The surface covered by this antibody Fv is a stretch of β-strand on a PepSY domain-containing protein from Novosphingobium, together with nearby loops and the edge of a helix. Acidic and basic side chains lie close together there, interspersed with hydrophobic ones.

The target sequence is: MAVPALAQADRFAADPRLDNKADSYGVSSRQAAHKCVAAAEDAAKTARFTGVEVIGIKTVERKSDGYEIEGWIRVSGGGPEWRDNAPARGSFECEISRGKIVDLDFDEISGL

The starting design is: VH: EVQLEESGPELVRPGTSVKISCKASGYTFTSYHTGWVKQRPGHGFEWIGDIWVKVLFVTNNEKFRGKAILTADTSSSTAYMQLSSLTSEDSAVYFCARSNRKIIELNYWGQGTSVTVSS VL: DIVLTQAAFSNPVTLGASASISCRSSKSLQDDAGNTYLYWYLQKPGQSPQLLIYQASNRFSGAPDRFSGSGSGTDFTLRISRVEAEDVGVYYCAQDIRIPYTFGGGTKLEIK

Predicted complex (target, then binder):
């Protein structure tokens, strides 16, 4: 008996730019966005931010081999050198090629 | 010279865990992905997953989700794979290999780590 | 999952003769841009696999020029001209067009 993989609830289920239509490589824009959101939050947590949340999808660009996802991310709690613990907001850009994250960059967040 | 050196053979009991290391040299570790592959006699090769060490992001074959945990330590240029809840089906040779960013061109391989699970 | 099918044994060949090894994919490994995501590996006895051919027809660095790859879509062939004793081993095809990446069952080259 195989236990079904637990699907994480899609915080962006209502976003009209995302759908479940698989591309030629078997990957949908919703799957790509989910992977990118998870990766962006994990990268921020690895950089020791404790308050980490992707707050929205900025763009969804379809590419010949996959997707480019831009999103908005808010972080806080960046350790002793993070000034006054104020939340910071910035963006990330994530590239998916045939289901694999191949690039991930952040803008406007010190320490990322 | 690109090299990947895996840790030595493991003889382990069912229900335990084992952690295999893969030390990379001769290239910039963070510029490549490190993939993991299982080889059992009569079953060929099975791709387990890879890790993009720039951001420590893991892509899994769903078959191995929960079985294999991929990590890396960029300061020592070493990738790791931990296999949990071992059974006889986990007895195999496990290879690490360097992979390009956009393609799974497993172009340089470690020497393999034999894991034998016996009661 | 994409299934790659290989015969377990090649036709036996004499040293210096040519050999061909086939790989058939359950789905096309070619995208709309014409890229082909098929690879050939050789595992010599007691050794790690080594990459011979990437993207169907390109020899990897260090692969002897007697190895050539051809095919498109779902049918692929590795050709070995002037077979040498050092060519003994098991030849595997592999694909990375879709996750999970998969390997063929391997074809053992036999020298008469």
């Amino acid at each position: 008996m195989a236990v079904p993989a637990l699907a994480q609830a899609d915080r962006f289920a209502a976003d009209p730019r995302l759908d479940n239509k698989a591309d030629s490589y078997g990957v949908s824009s919703r799957q790509a966005a989910h992977k990118c959101v998870a990766a962006a939050e994990d990268a921020a947590k690895t950089a020791r931010f404790t308050g980490v949340e992707v707050i929205g999808i900025k763009t969804v660009e379809r590419k010949s081999d996959g997707y480019e996802i831009e999103g908005w991310i808010r972080v806080s709690g960046g350790g002793p050198e993070w000034r006054d613990n104020a939340p910071a907001r910035g963006s990330f850009e994530c590239e998916i090629s045939r289901g694999k994250i191949v690039d991930l960059d952040f803008d406007e967040i010190s320490g990322l | 010279e690109v090299q990947l050196e895996e840790s030595g053979p493991e003889l382990v009991r069912p229900g335990t865990s084992v952690k295999i290391s893969c030390k990379a040299s001769g290239y910039t570790f963070t510029s490549y992905h490190t993939g993991w592959v299982k080889q059992r006699p009569g079953h060929g090769f099975e791709w387990i997953g890879d890790i993009w060490v720039k951001v420590l992001f893991v892509t899994n074959n769903e078959k191995f989700r929960g079985k294999a945990i991929l990590t890396a330590d960029t300061s020592s240029s070493t990738a790791y794979m931990q296999l949990s809840s071992l059974t006889s089906e986990d007895s195999a040779v496990y290879f690490c290999a360097r992979s390009n960013r956009k393609i799974i061109e497993l172009n340089y391989w470690g020497q393999g780590t034999s894991v034998t699970v016996s009661s | 999952d994409i299934v790659l099918t290989q015969a377990a044994f090649s036709n036996p060949v004499t040293l210096g003769a040519s050999a061909s090894i086939s790989c058939r994919s359950s789905k096309s490994l070619q995208d709309d841009a014409g890229n082909t995501y098929l690879y050939w590996y050789l595992q010599k006895p007691g050794q790690s696999p080594q990459l011979l051919i990437y993207q169907a027809s390109n020899r990897f660095s260090g692969a002897p020029d007697r190895f050539s790859g051809s095919g498109s879509g779902t049918d692929f062939t590795l050709r070995i001209s002037r077979v040498e004793a050092e060519d003994v081993g098991v030849y595997y095809c592999a694909q990375d067009i879709r996750i999970p990446y998969t390997f063929g069952g391997g074809t053992k080259l036999e020298i008469k």

Residues are numbered sequentially along each chain, and those of the antibody are marked heavy or light. All structures and effects on binding described here are predicted by computation, and none is measured in the laboratory.

The first mutant is heavy W52F/K102L. Heavy W52 rests against target I101, V102 and D103, while heavy K102 forms a salt bridge with target E95, makes a backbone hydrogen bond to target R98 and touches target V102. The pair is predicted to be harmless but no improvement, so the starting design remains the running best. Both new side chains keep the old packing. The lysine's polar contacts disappear, perhaps offset by a new salt bridge from heavy R101 to target D103 and by contact between light Y37 and target Y25.

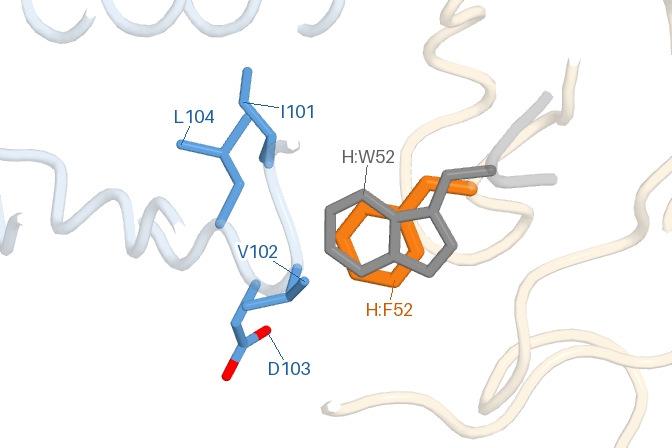
Heavy W52F beside target I101, V102, D103 and L104, with the old side chain gray, the new one orange and the target residues blue. Only one of the repeated predictions is pictured each time, with dashes for its possible hydrogen bonds; the text follows the consensus of the predictions, so the two can differ.

Light D31T replaces a CDR-L1 aspartate that lies against target Y25 and hydrogen-bonds to it. Predicted affinity decreases. The complex cannot be modelled reliably, so a poor fit of the β-branched threonine is only a conjecture.

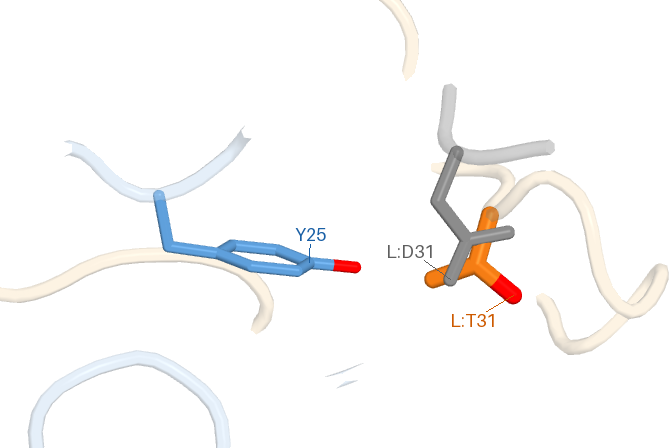
Light D31T beside target Y25.

Heavy K102Q puts a neutral amide in place of the CDR-H3 lysine paired with target E95. This mutant is predicted to bind more weakly, and its placement on the target is uncertain. Loss of charge may contribute but is unlikely to be the whole explanation, since leucine is tolerated here alongside heavy W52F.

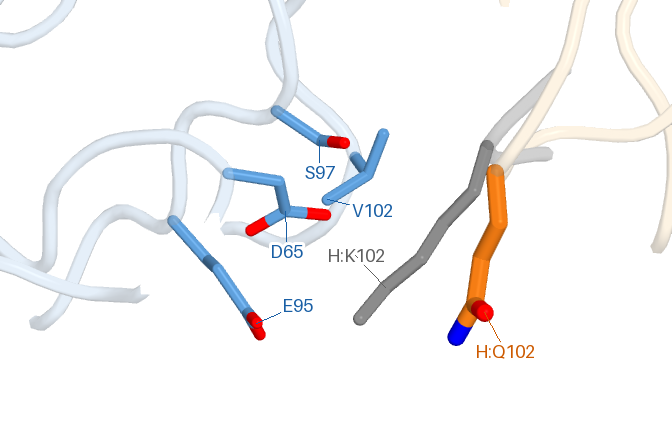
Heavy K102Q with target D65, E95, S97 and V102.

Heavy K102E/light D96W reverses the charge of that lysine and replaces a CDR-L3 aspartate that holds target R98 through a salt bridge and a backbone hydrogen bond. The combination is predicted to destabilize the complex. No dependable structure emerges; repulsion from target E95 and crowding by the tryptophan are both plausible.

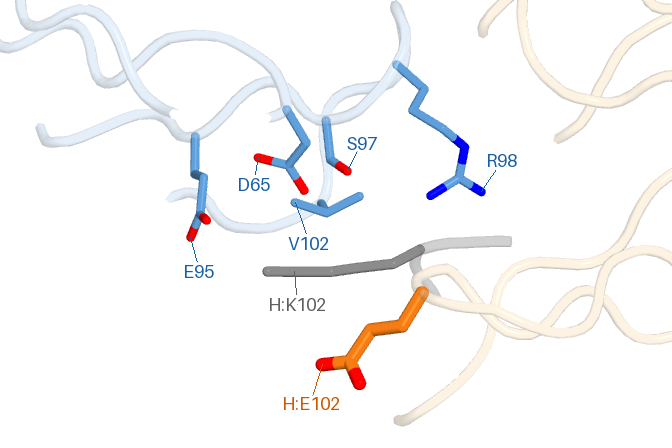
Heavy K102E with target D65, E95, S97, R98 and V102.

Heavy W52Y returns to the CDR-H2 tryptophan lying over target I101, V102 and D103. Predicted affinity increases, and the mutant becomes the running best. Tyrosine gives up target I101 but keeps the other contacts and hydrogen-bonds to target D103, which also gains a salt bridge from heavy R101. A ring bearing a hydroxyl probably suits this spot, where a hydrophobic side chain adjoins a carboxylate.

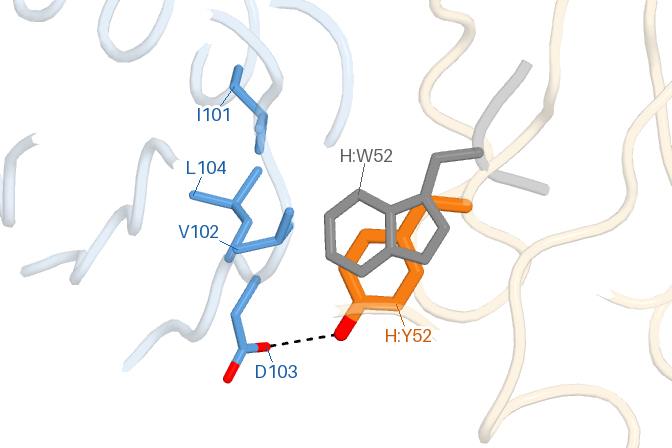
Heavy W52Y with target I101, V102, D103 and L104.

Heavy D50Y exchanges the aspartate paired with target K100 for an aromatic residue. The mutant comes out behind in the prediction, without a trustworthy binding geometry. The target lysine presumably loses its countercharge, and the ring may also be too large.

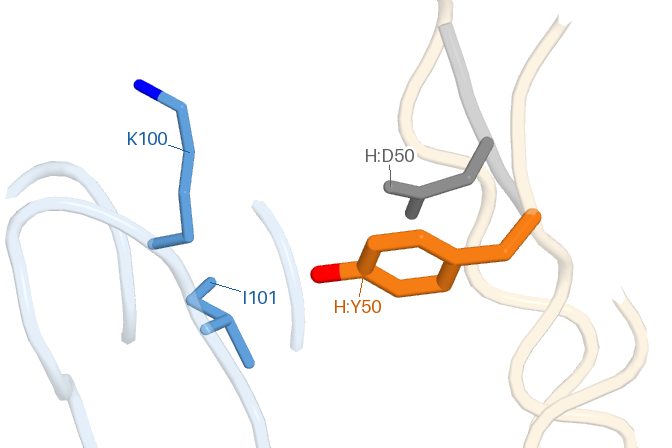
Heavy D50Y beside target K100 and I101.

Light D31W/Y37G changes both the aspartate bonded to target Y25 and the tyrosine resting on target R98. Together the changes are predicted to be harmful. The tryptophan reaches target Y25, D65 and R98 and makes a backbone hydrogen bond to the first, but the glycine has no stable contact, and light D32 loses its hydrogen bond to target S24. The added packing may not repay these losses, although neither change is tested alone.

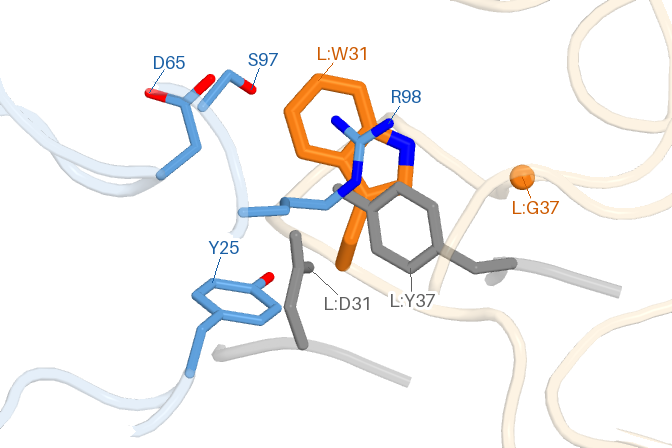
Light D31W/Y37G with target Y25, D65, S97 and R98.

Heavy V55F enlarges a CDR-H2 valine that touches target L104. The mutant is predicted to bind more weakly. Phenylalanine extends across target A43, L104 and F106, yet neighbouring heavy K54 loses a salt bridge to target D103. Accommodating the ring may shift the loop at a cost greater than the gain in packing.

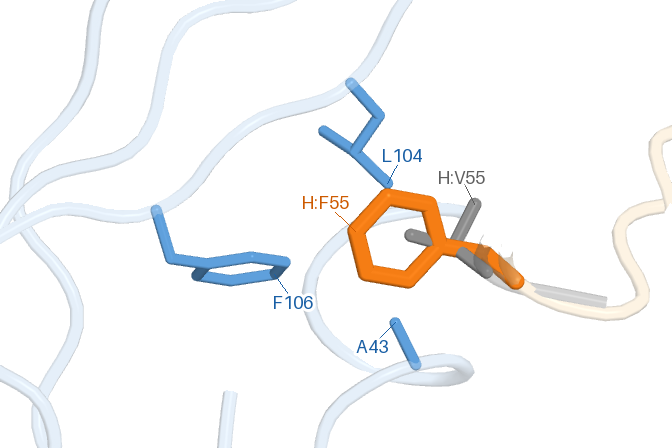
Heavy V55F with target A43, L104 and F106.

Light I97Y replaces a CDR-L3 isoleucine lying against target Y25. Predicted affinity is essentially unchanged, and the change is not carried forward. Tyrosine keeps that contact and adds a backbone hydrogen bond to target R98, while heavy H33 gains packing and a hydrogen bond at target V102. Heavy K54 again loses its bridge to target D103, which may cancel the gains.

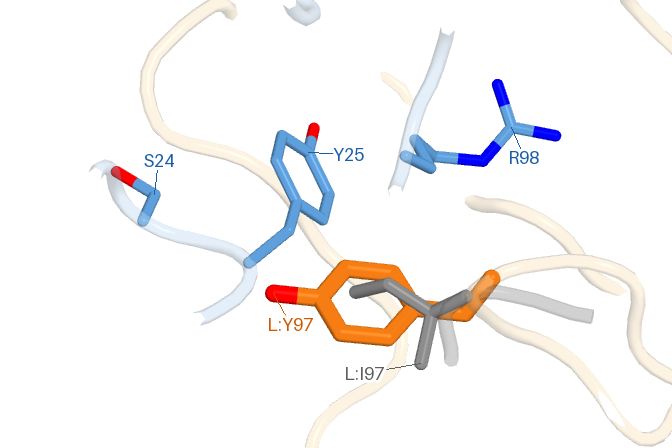
Light I97Y with target S24, Y25 and R98.

Light Y37T substitutes a small polar residue for the ring against target R98. Predicted affinity decreases sharply, and the model gives no reliable arrangement of the complex. Taken with the earlier mutant carrying glycine here, this suggests that the target arginine needs a broad side chain to lie against.

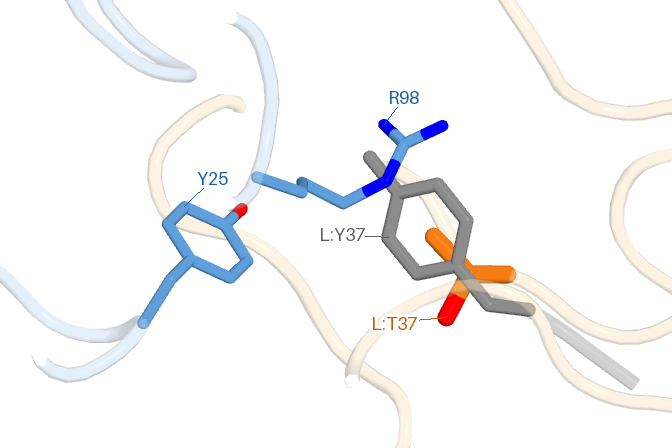
Light Y37T beside target Y25 and R98.

Light D31E/D96T lengthens the acid bonded to target Y25 and neutralizes the one paired with target R98. The pair is predicted to stabilize the complex and joins heavy W52Y in the running best. Threonine loses the salt bridge but retains the backbone hydrogen bond, and new hydrogen bonds link light Y37 to target R98 and light Y101 to target K100. The glutamate leaves target Y25 and approaches the like charge of target D65, while light D32 releases target S24. The new bonds may outweigh these costs, but the contacts do not clearly explain the result, and neither change can be credited alone.

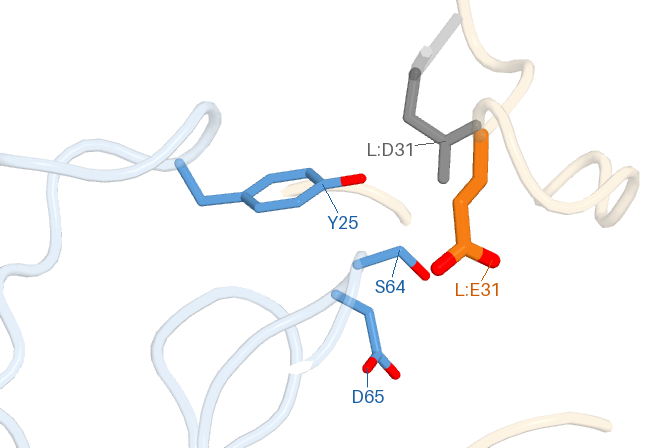
Light D31E with target Y25, S64 and D65.

Heavy K54Y/V55L alters the lysine paired with target D105 and the valine that now touches target A43 and L104. This mutant comes out far behind in the prediction. Leucine keeps both contacts, whereas tyrosine finds no lasting partner. The lost salt bridge is a likely cause, though extra bulk at heavy position 55 may also contribute, as heavy V55F suggests.

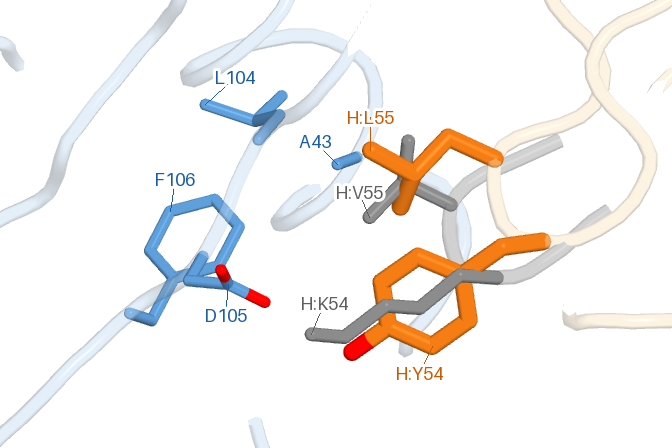
Heavy K54Y/V55L with target A43, L104, D105 and F106.

Heavy R101K replaces a CDR-H3 arginine that, in the running best, only grazes target V102 and D103. The mutant is predicted to bind more tightly and becomes the running best. Lysine settles against target D103 in a salt bridge, and heavy H33 gains a hydrogen bond to target K100. Meanwhile, heavy K102 leaves target V102, and heavy E105 loses its bridges to target R98 and K100. The shorter side chain may place its charge well enough to compensate.

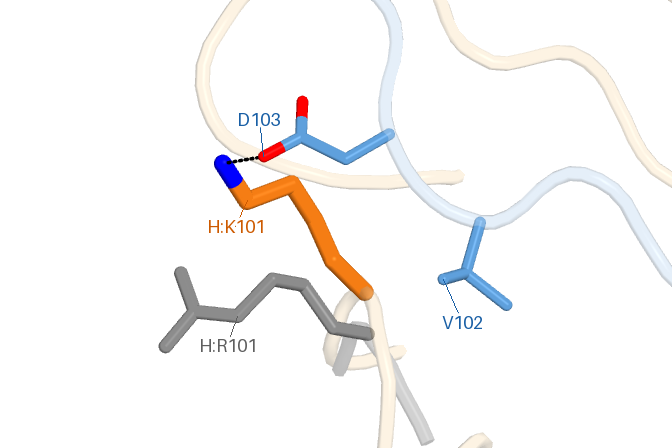
Heavy R101K beside target V102 and D103.

Heavy Y52F/light R98Q removes the hydroxyl bonded to target D103 and replaces an arginine resting on target Y25. The combination is predicted to be harmful and is not retained. Phenylalanine still lies against target D103 and L104 but cannot form the hydrogen bond, and glutamine makes no persistent contact. Other contacts are traded: heavy E105 regains target R98, for example, while heavy V55 and L56 lose target F106 and T46, respectively. The result is consistent with a useful hydroxyl but does not isolate it.

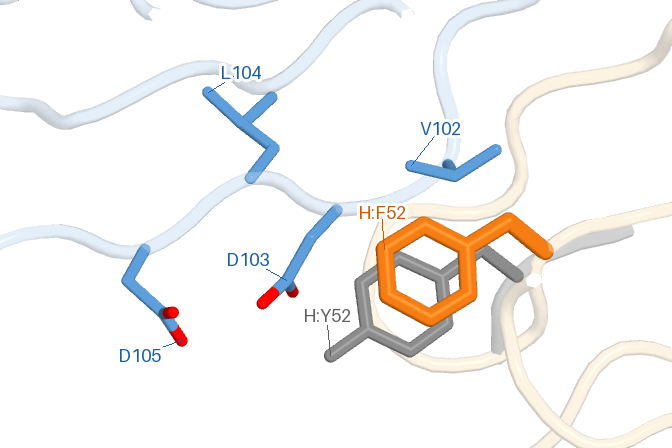
Heavy Y52F with target V102, D103, L104 and D105.

The best design overall carries heavy W52Y/R101K and light D31E/D96T. It is predicted to bind far more tightly than the starting design, with a confidently modelled interface.

Its sequence is: VH: EVQLEESGPELVRPGTSVKISCKASGYTFTSYHTGWVKQRPGHGFEWIGDIYVKVLFVTNNEKFRGKAILTADTSSSTAYMQLSSLTSEDSAVYFCARSNKKIIELNYWGQGTSVTVSS VL: DIVLTQAAFSNPVTLGASASISCRSSKSLQEDAGNTYLYWYLQKPGQSPQLLIYQASNRFSGAPDRFSGSGSGTDFTLRISRVEAEDVGVYYCAQTIRIPYTFGGGTKLEIK

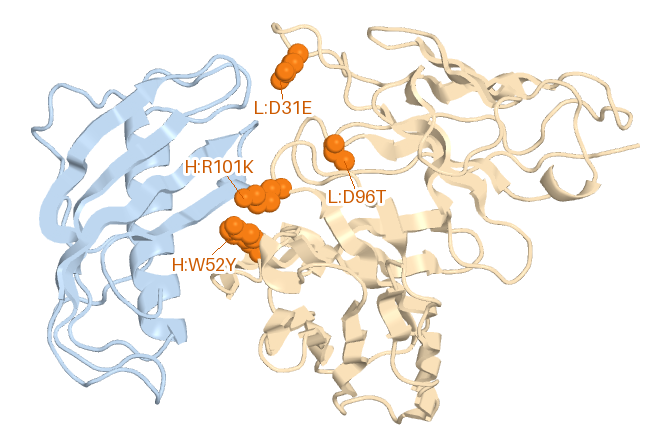
The final complex, with the target pale blue, the antibody pale orange and the side chains that differ from the start as orange spheres.

Against this target, the predictions favor complementary charges along the strands: an acid at heavy 50 for target K100, and lysines at heavy 54, 101 and 102 for target D105, D103 and E95, respectively. They favor tyrosine at heavy 52, hydrogen-bonded to target D103, and at light 37, against target R98. A compact valine at heavy 55 suits target L104 and F106, while heavy F57, never varied, covers target A39 and I101. Glutamate at light 31 and threonine at light 96 are favored as a pair, so not every salt bridge needs preserving. The predictions argue against shrinking light Y37, enlarging heavy V55, placing tyrosine at heavy 50 or threonine at light 31, and putting glutamine at heavy 102. Tyrosine at heavy 54 and glutamate at heavy 102 also look unfavorable, though each is seen only alongside another change.